Engineer: The target is the transcriptional regulatory protein SrrA from Mammaliicoccus.

Target sequence: MDVLIIDDEKNIRKLLKEIFELNEFSVDTAKNGKEGLELFEKHQYDLVFIDKRMPGLTGEEVIIKVRELDKEVPIYMISAFQTSIDLETITNENITGMLMKPFSIDEVMKIARKHLG

Starting minibinder: PSEKELILMEYNRKAKVLDKRMKDLVAQRLKGMKKADKNPGDKEFQKAYKKRDKELKKQLKEAMKQWNALVKETKRLLEEAAAAQ

A model of the two together, with the target as the first chain:
């Protein structure tokens, strides 16, 4: 599998899935952190997107668990710029980068080209 | 281009407009904050900064709301295109 998308918002999951599939990448989606971690344990992924704000396990908590399993997989946190507190929580070494809302297809594909062959 | 490609092209065009607006609003907030930090004892400046920053935050929330609506509409159109196949 090329991409794992963990986001509780069905509209965002569908949009990202369609963007990647249109560009001939395979995608798994998860509606929450538990489902995302179950998928990550069963499959190999080359790129992971994790929404910052989710009920249950937060994006940060999921990232910690993913890094216990794989120290190297590229992880992008999906987040909004709106507050300084969001900026503070981004500053850690466990993530590769951010996908900021609102995002364009061009921004998503720039990330894809960097990490997917 | 396929119907899905046309739907995603229109999403991309609109998302880029919203992204540019959001980035401009964030840049304005950062500029205002830096000026406020250089003028900590200027009570009139601090009052004006807080009022402007509150307005900028409101515009950011409005732009995010517009983006969420765009994503929802794009999903609806993509689902309709798939069902028509």
């Amino acid at each position: 599998m090329d991409v794992l998308i963990i986001d509780d918002e069905k509209n965002i999951r569908k949009l990202l899935k369609e963007i990647f599939e249109l560009n001939e990448f395979s995608v798994d989606t998860a509606k929450n952190g538990k489902e995302g971690l179950e998928l990550f344990e069963k499959h190999q992924y080359d790129l992971v997107f994790i929404d910052k704000r989710m009920p249950g396990l937060t994006g940060e908590e999921v990232i910690i668990k993913v890094r216990e399993l794989d120290k190297e997989v590229p992880i992008y946190m999906i987040s909004a710029f709106q507050t300084s507190i969001d900026l503070e929580t981004i500053t850690n070494e466990n993530i590769t980068g951010m996908l900021m809302k609102p995002f364009s297809i061009d921004e998503v594909m720039k990330i894809a080209r960097k990490h997917l062959g | 281009p396929s119907e899905k490609e046309l739907i995603l092209m229109e999403y991309n065009r609109k998302a880029k407009v919203l992204d540019k607006r959001m980035k401009d609003l964030v840049a304005q907030r950062l500029k205002g904050m830096k000026k406020a930090d250089k003028n900590p004892g200027d009570k009139e400046f601090q009052k004006a900064y807080k009022k402007r920053d509150k307005e900028l935050k409101k515009q950011l929330k409005e732009a995010m709301k517009q983006w969420n609506a765009l994503v929802k509409e794009t999903k609806r159109l993509l689902e309709e295109a798939a069902a028509a196949q």

Analyst: All structures and outcomes here are computed predictions, judged at the interface rather than measured.

Engineer: What does L8Y do to the starting binder?

Analyst: Binder Leu8 nestles against the target's Ile19, Leu22 and Ile105. Tyrosine gives a large predicted loss, so the start stays as the reference. No reliable binding pose emerges, probably because this hydrophobic patch cannot accommodate a bulky ring with a polar tip.

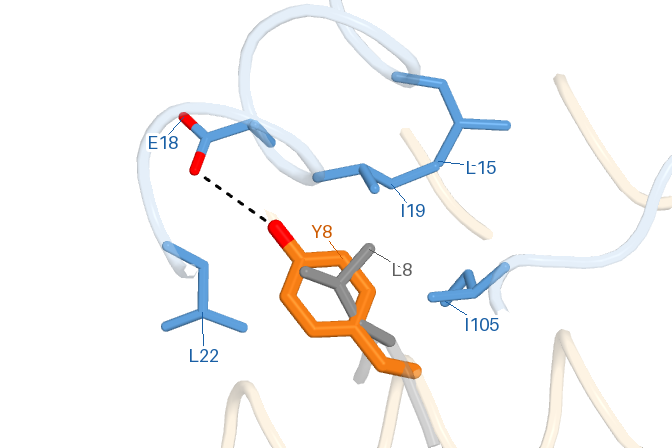
L8Y, with the old side chain gray, the new one orange, and target Leu15, Glu18, Ile19, Leu22 and Ile105 blue. Each close-up shows one of several predicted models, with close polar atoms joined by dashes; the text follows the consensus of the predictions, so the two can differ.

Engineer: How about D19V?

Analyst: Binder Asp19 sits near the target's Glu107, another negative charge. The swap is predicted to be beneficial, and this design becomes the reference. Val19 rests on target Pro102 and Phe103, while binder Ala15 gains contact with target Ser104. Relieving repulsion and adding nonpolar packing likely both help.

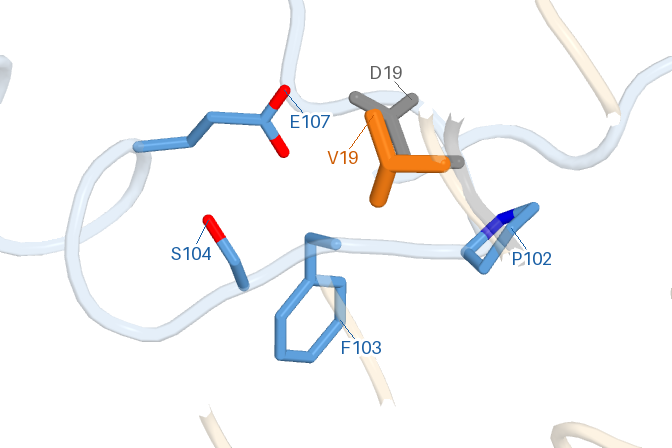
D19V beside target Pro102, Phe103, Ser104 and Glu107.

Engineer: With Val19 in place, what about E5Q?

Analyst: Binder Glu5 lies against target Leu22. Glutamine is predicted to be neutral, so the reference stands. It keeps the same contact, suggesting that the charge matters little.

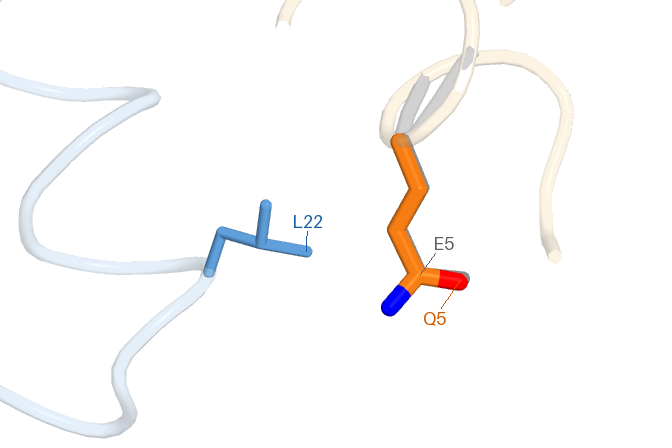
E5Q beside target Leu22.

Engineer: What happens with Y11F?

Analyst: Binder Tyr11 touches target Leu15 and Ile105 and hydrogen-bonds to the backbone of Phe103. The predicted loss is large, and tyrosine stays. The variant cannot be placed with confidence. Phenylalanine lacks only the hydroxyl, which points to that hydrogen bond as an anchor.

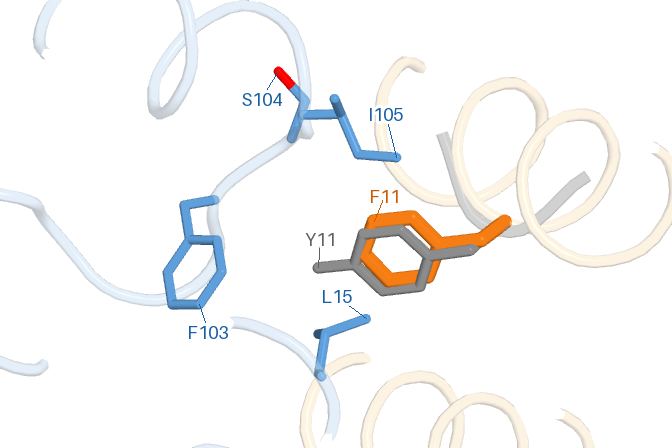
Y11F laid onto the reference pose, with target Leu15, Phe103, Ser104 and Ile105.

Engineer: And W67F, on the binder's second helix?

Analyst: Trp67 spans the target's Ile12, Lys101, Pro102 and Phe103. This swap is predicted to be strongly deleterious and is dropped. No dependable pose results; the smaller ring presumably cannot cover the same surface.

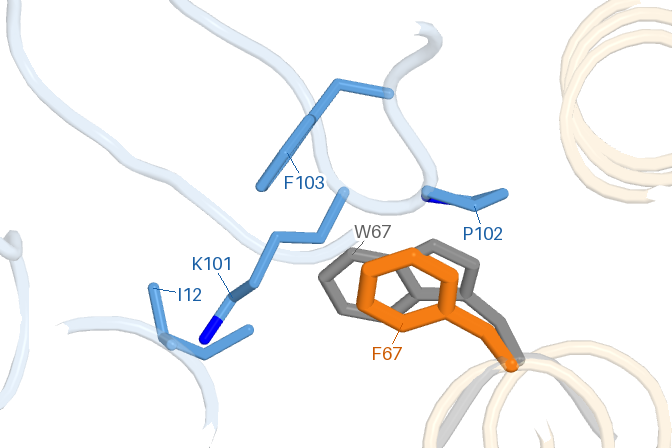
W67F among target Ile12, Lys101, Pro102 and Phe103.

Engineer: Back on the first helix, how does E5I fare?

Analyst: Binder Glu5 meets target Leu22, and replacing it leaves the prediction essentially unchanged, so glutamate remains. Isoleucine touches the same leucine, and its extra hydrophobicity apparently adds little.

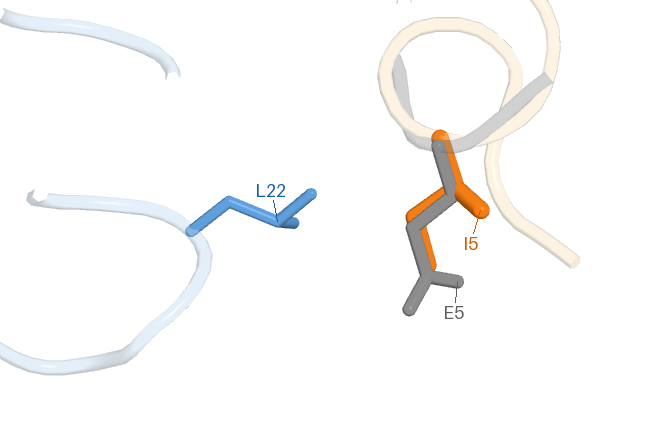
E5I next to target Leu22.

Engineer: What does V19R do?

Analyst: Binder Val19 sits on target Pro102 and Phe103. Arginine brings a large predicted loss and is not kept. There is no trustworthy pose. Although a positive charge could pair with target Glu107, the long, charged chain probably fits poorly against these nonpolar residues.

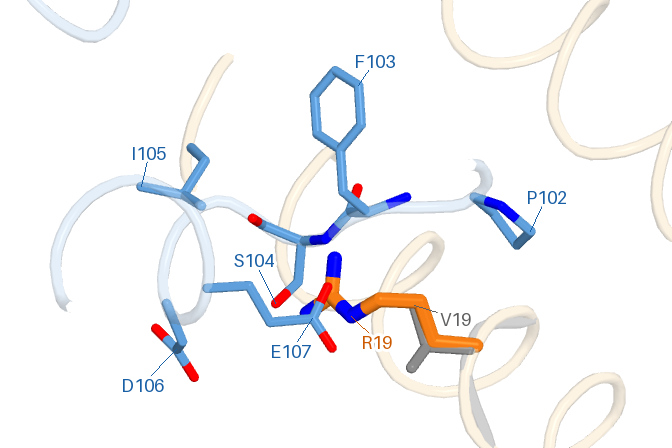
V19R laid onto the reference pose, with target residues Pro102 through Glu107.

Engineer: How about W67M?

Analyst: Binder Trp67 bridges target Ile12 and the stretch from Lys101 to Phe103. Methionine is predicted to be severely deleterious, so tryptophan stays. This design has no convincing placement. As with phenylalanine, hydrophobicity alone seems a poor substitute for the broad indole ring.

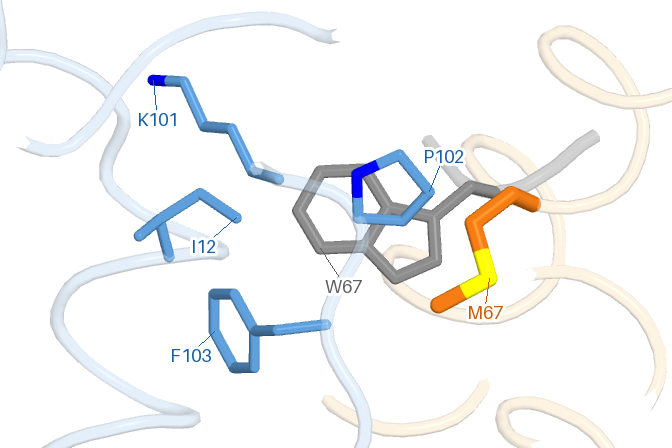
W67M with target Ile12, Lys101, Pro102 and Phe103.

Engineer: What about K57S?

Analyst: Lys57, on the binder's second helix, has no consistent contact with the target. Serine gives a large predicted loss and is set aside. It makes no lasting contact either, so the contacts do not explain this result.

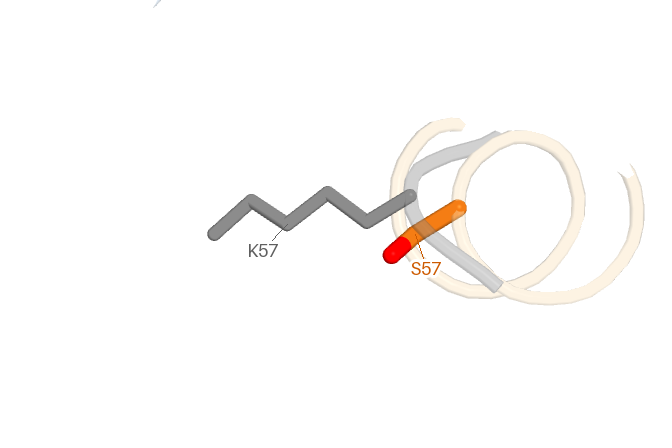
K57S, with the old binder laid onto the new pose and no target residue close enough to draw.

Engineer: And K57I?

Analyst: Again the swap removes a binder lysine with no regular partner on the target. It is predicted to be strongly deleterious, and the reference holds. The pose becomes uncertain. Lysine might support the binder's own fold or charge balance, but that is conjecture.

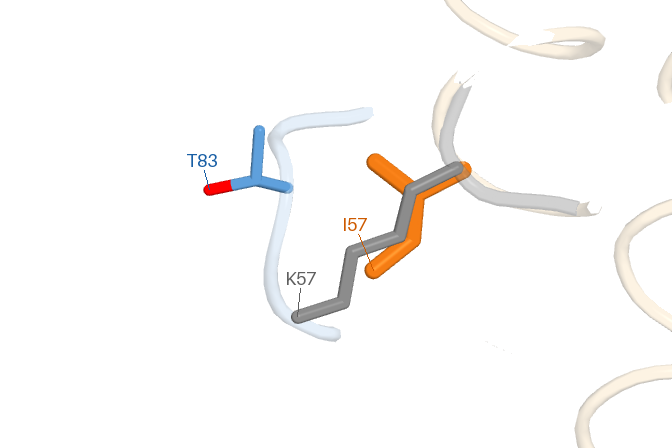
K57I laid onto the reference pose, near target Thr83.

Engineer: How does V19L compare?

Analyst: Binder Val19 contacts target Pro102 and Phe103. A large predicted loss follows with leucine, so valine is retained. No reliable pose is found. Since valine also outperforms aspartate and arginine, the site seems to need something both compact and nonpolar.

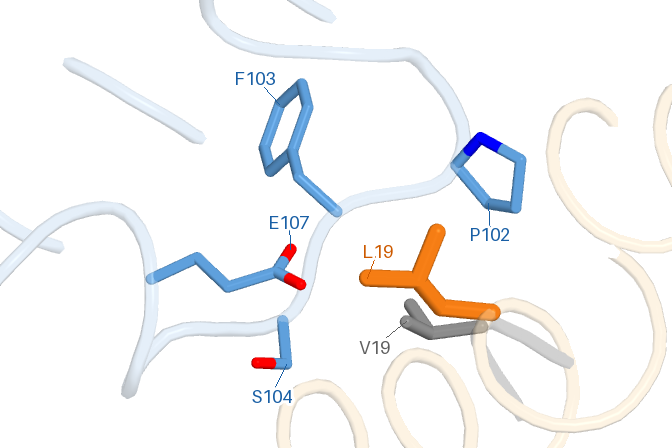
V19L laid onto the reference pose, with target Pro102, Phe103, Ser104 and Glu107.

Engineer: What happens with K75V?

Analyst: Lys75, on the binder's second helix, lies against target Lys10, Asn11 and Lys14, its positive charge close to that of Lys10. Valine yields a predicted gain and joins Val19 in the new reference. It touches target Asn11, Lys14 and Leu15, likely trading repulsion for nonpolar packing. Binder Asn12 also gains a hydrogen bond to the backbone of target Asp106, while binder Val71 and Lys72 lose contact with target Ile12 and Asn11, respectively.

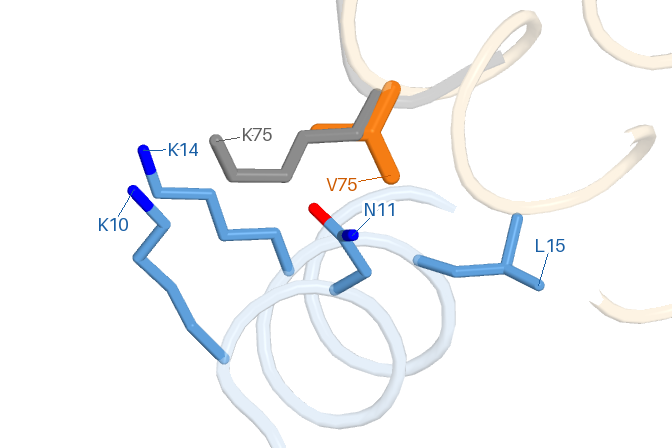
K75V beside target Lys10, Asn11, Lys14 and Leu15.

Engineer: What about L30V on that design?

Analyst: Leu30, on the binder's first helix, only grazes target Ile85. The swap is predicted to be neutral and is not carried forward. Valine settles against target Leu87, apparently an exchange of little consequence.

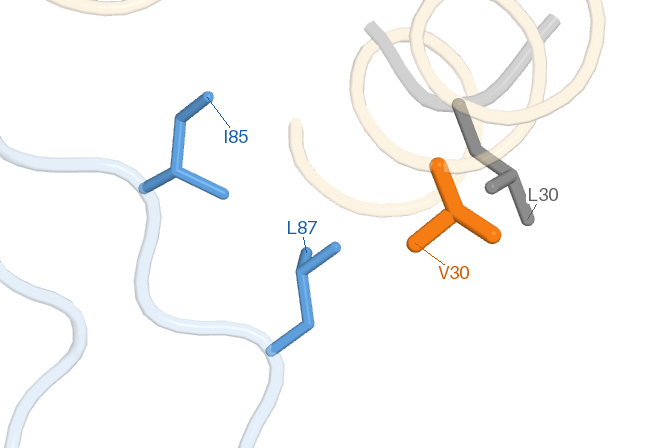
L30V near target Ile85 and Leu87.

Engineer: And E5Q, now with Val75 present?

Analyst: Binder Glu5 still leans on target Leu22. There is no appreciable predicted change, and the reference stays. Glutamine preserves the contact, which again seems indifferent to charge.

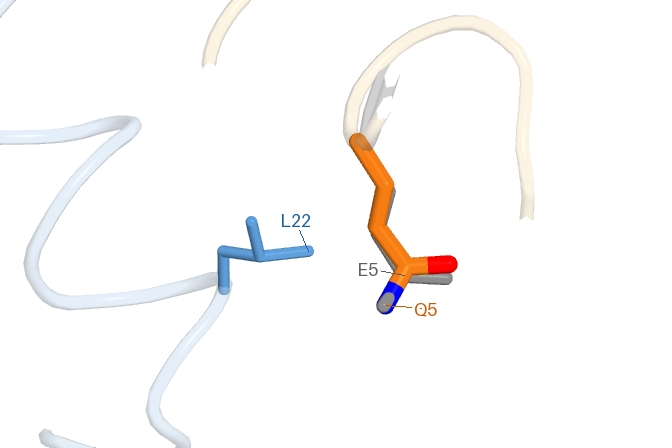
E5Q with target Leu22.

Engineer: How does M33A fare?

Analyst: Met33, on the binder's first helix, rests against target Ile85. Alanine is predicted to make little difference, so methionine remains. The short side chain loses that contact, suggesting it contributes little.

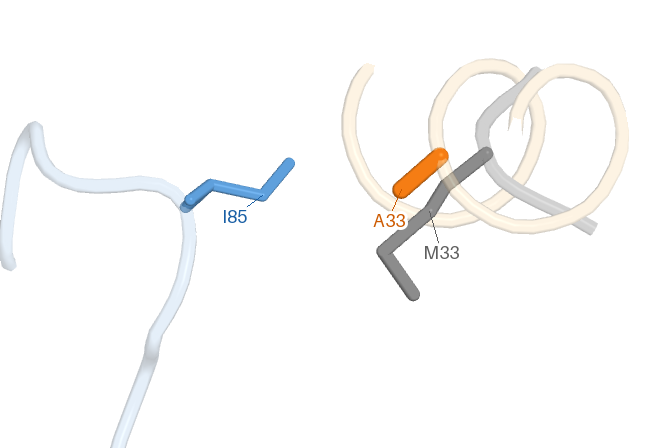
M33A near target Ile85.

Engineer: What does L30F do?

Analyst: Binder Leu30 has just a glancing contact with target Ile85. The predicted effect is neutral, leaving the reference as it is. Phenylalanine merely brushes target Glu88, so the larger ring appears to find nothing substantial to cover.

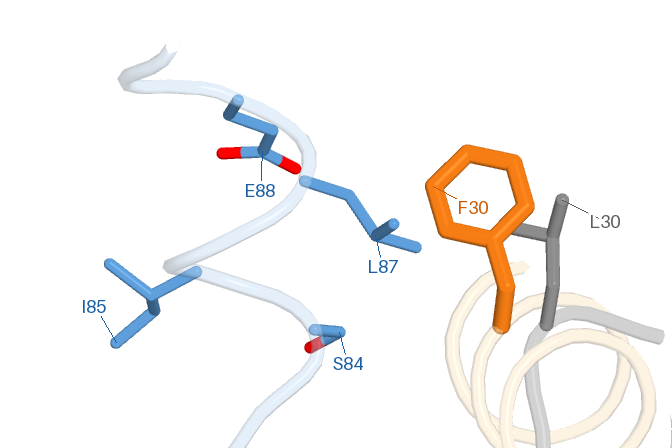
L30F with target Ser84, Ile85, Leu87 and Glu88.

Engineer: How about L60Q?

Analyst: Leu60, on the binder's second helix, makes no sustained contact with the target. Glutamine is predicted to be beneficial, and this design becomes the reference. Gln60 only skims target Phe81, which hardly explains the gain. A polar side chain may simply suit a partly exposed position.

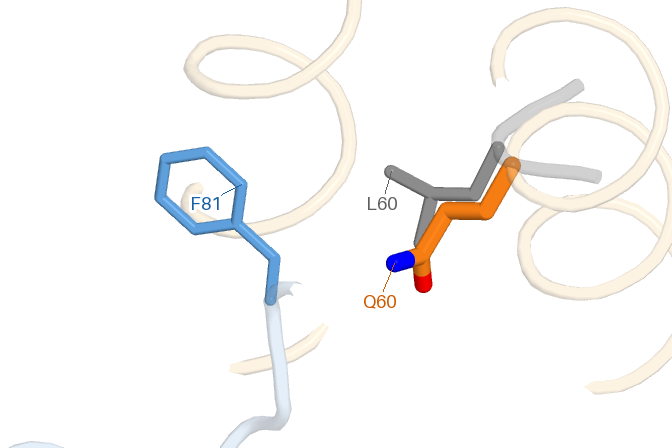
L60Q near target Phe81.

Engineer: With Gln60 in place, what about L30H?

Analyst: In this reference, binder Leu30 lies against target Thr83. Histidine brings neither a predicted gain nor a loss and is not adopted. It lightly touches target Ser84, while binder Tyr11 picks up contact with target Ser104. Position 30 looks like a tolerant edge of the interface.

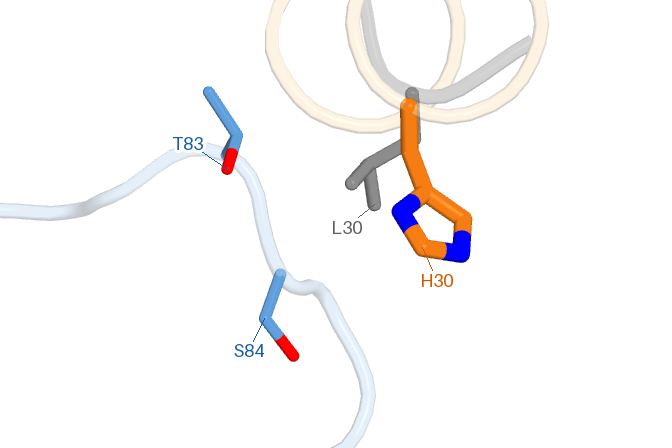
L30H beside target Thr83 and Ser84.

Engineer: What happens with L78Y?

Analyst: Leu78, on the binder's second helix, contacts target Glu18. Tyrosine is predicted to be neutral, so leucine stays. The ring still meets Glu18, and binder Lys72 regains target Asn11. However, binder Lys4 loses its packing and salt bridge with Glu18, and binder Glu79 comes near that like charge. These changes may offset one another.

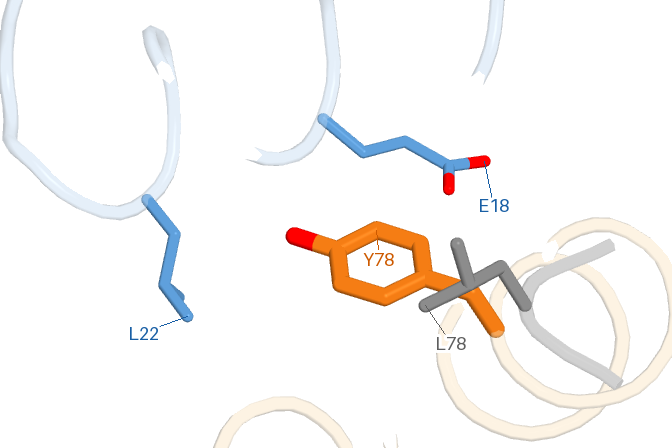
L78Y beside target Glu18 and Leu22.

Engineer: Which design is best overall?

Analyst: The one carrying D19V, K75V and L60Q, with a large predicted gain over the start and a confidently modelled interface.

Its sequence: PSEKELILMEYNRKAKVLVKRMKDLVAQRLKGMKKADKNPGDKEFQKAYKKRDKELKKQQKEAMKQWNALVKETVRLLEEAAAAQ

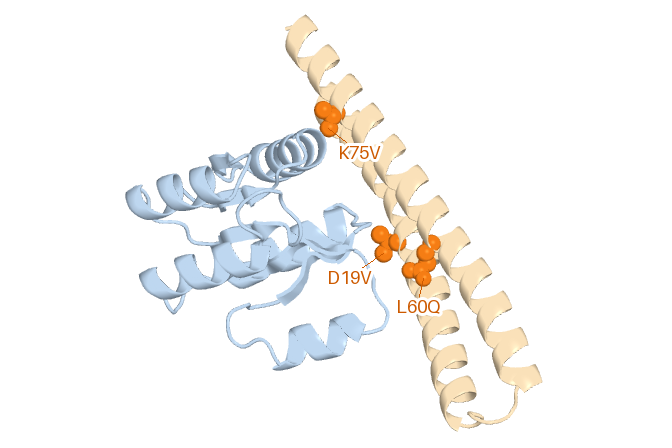
The whole final complex, with the target pale blue, the binder pale orange, and the side chains from D19V, L60Q and K75V as orange spheres.

Engineer: So what does this target want from a binder?

Analyst: The predictions favor closely fitted nonpolar side chains, backed by specific polar contacts. On the binder's first helix, that means leucine at 8 against target Ile19, Leu22 and Ile105, tyrosine at 11 to reach the backbone of target Phe103, and a compact valine at 19 on target Pro102 and Phe103. On the second helix, they favor tryptophan at 67, which in the best design also hydrogen-bonds to that Phe103 backbone, and valine at 75 beside target Asn11, Lys14 and Leu15. Binder Lys57 and Gln60 are preferred for unclear reasons.

Around this core, binder Lys4, Lys16 and Lys23 form modelled salt bridges with target Glu18, Asp106 and Glu107, and binder Asn12 supplies hydrogen bonds, though no swap tests them directly. Binder positions 5, 30, 33 and 78 tolerate the swaps tried. The predictions argue against placing like charges near target Glu107 or Lys10, enlarging binder positions 8 or 19, shrinking Trp67, or removing the hydroxyl of Tyr11.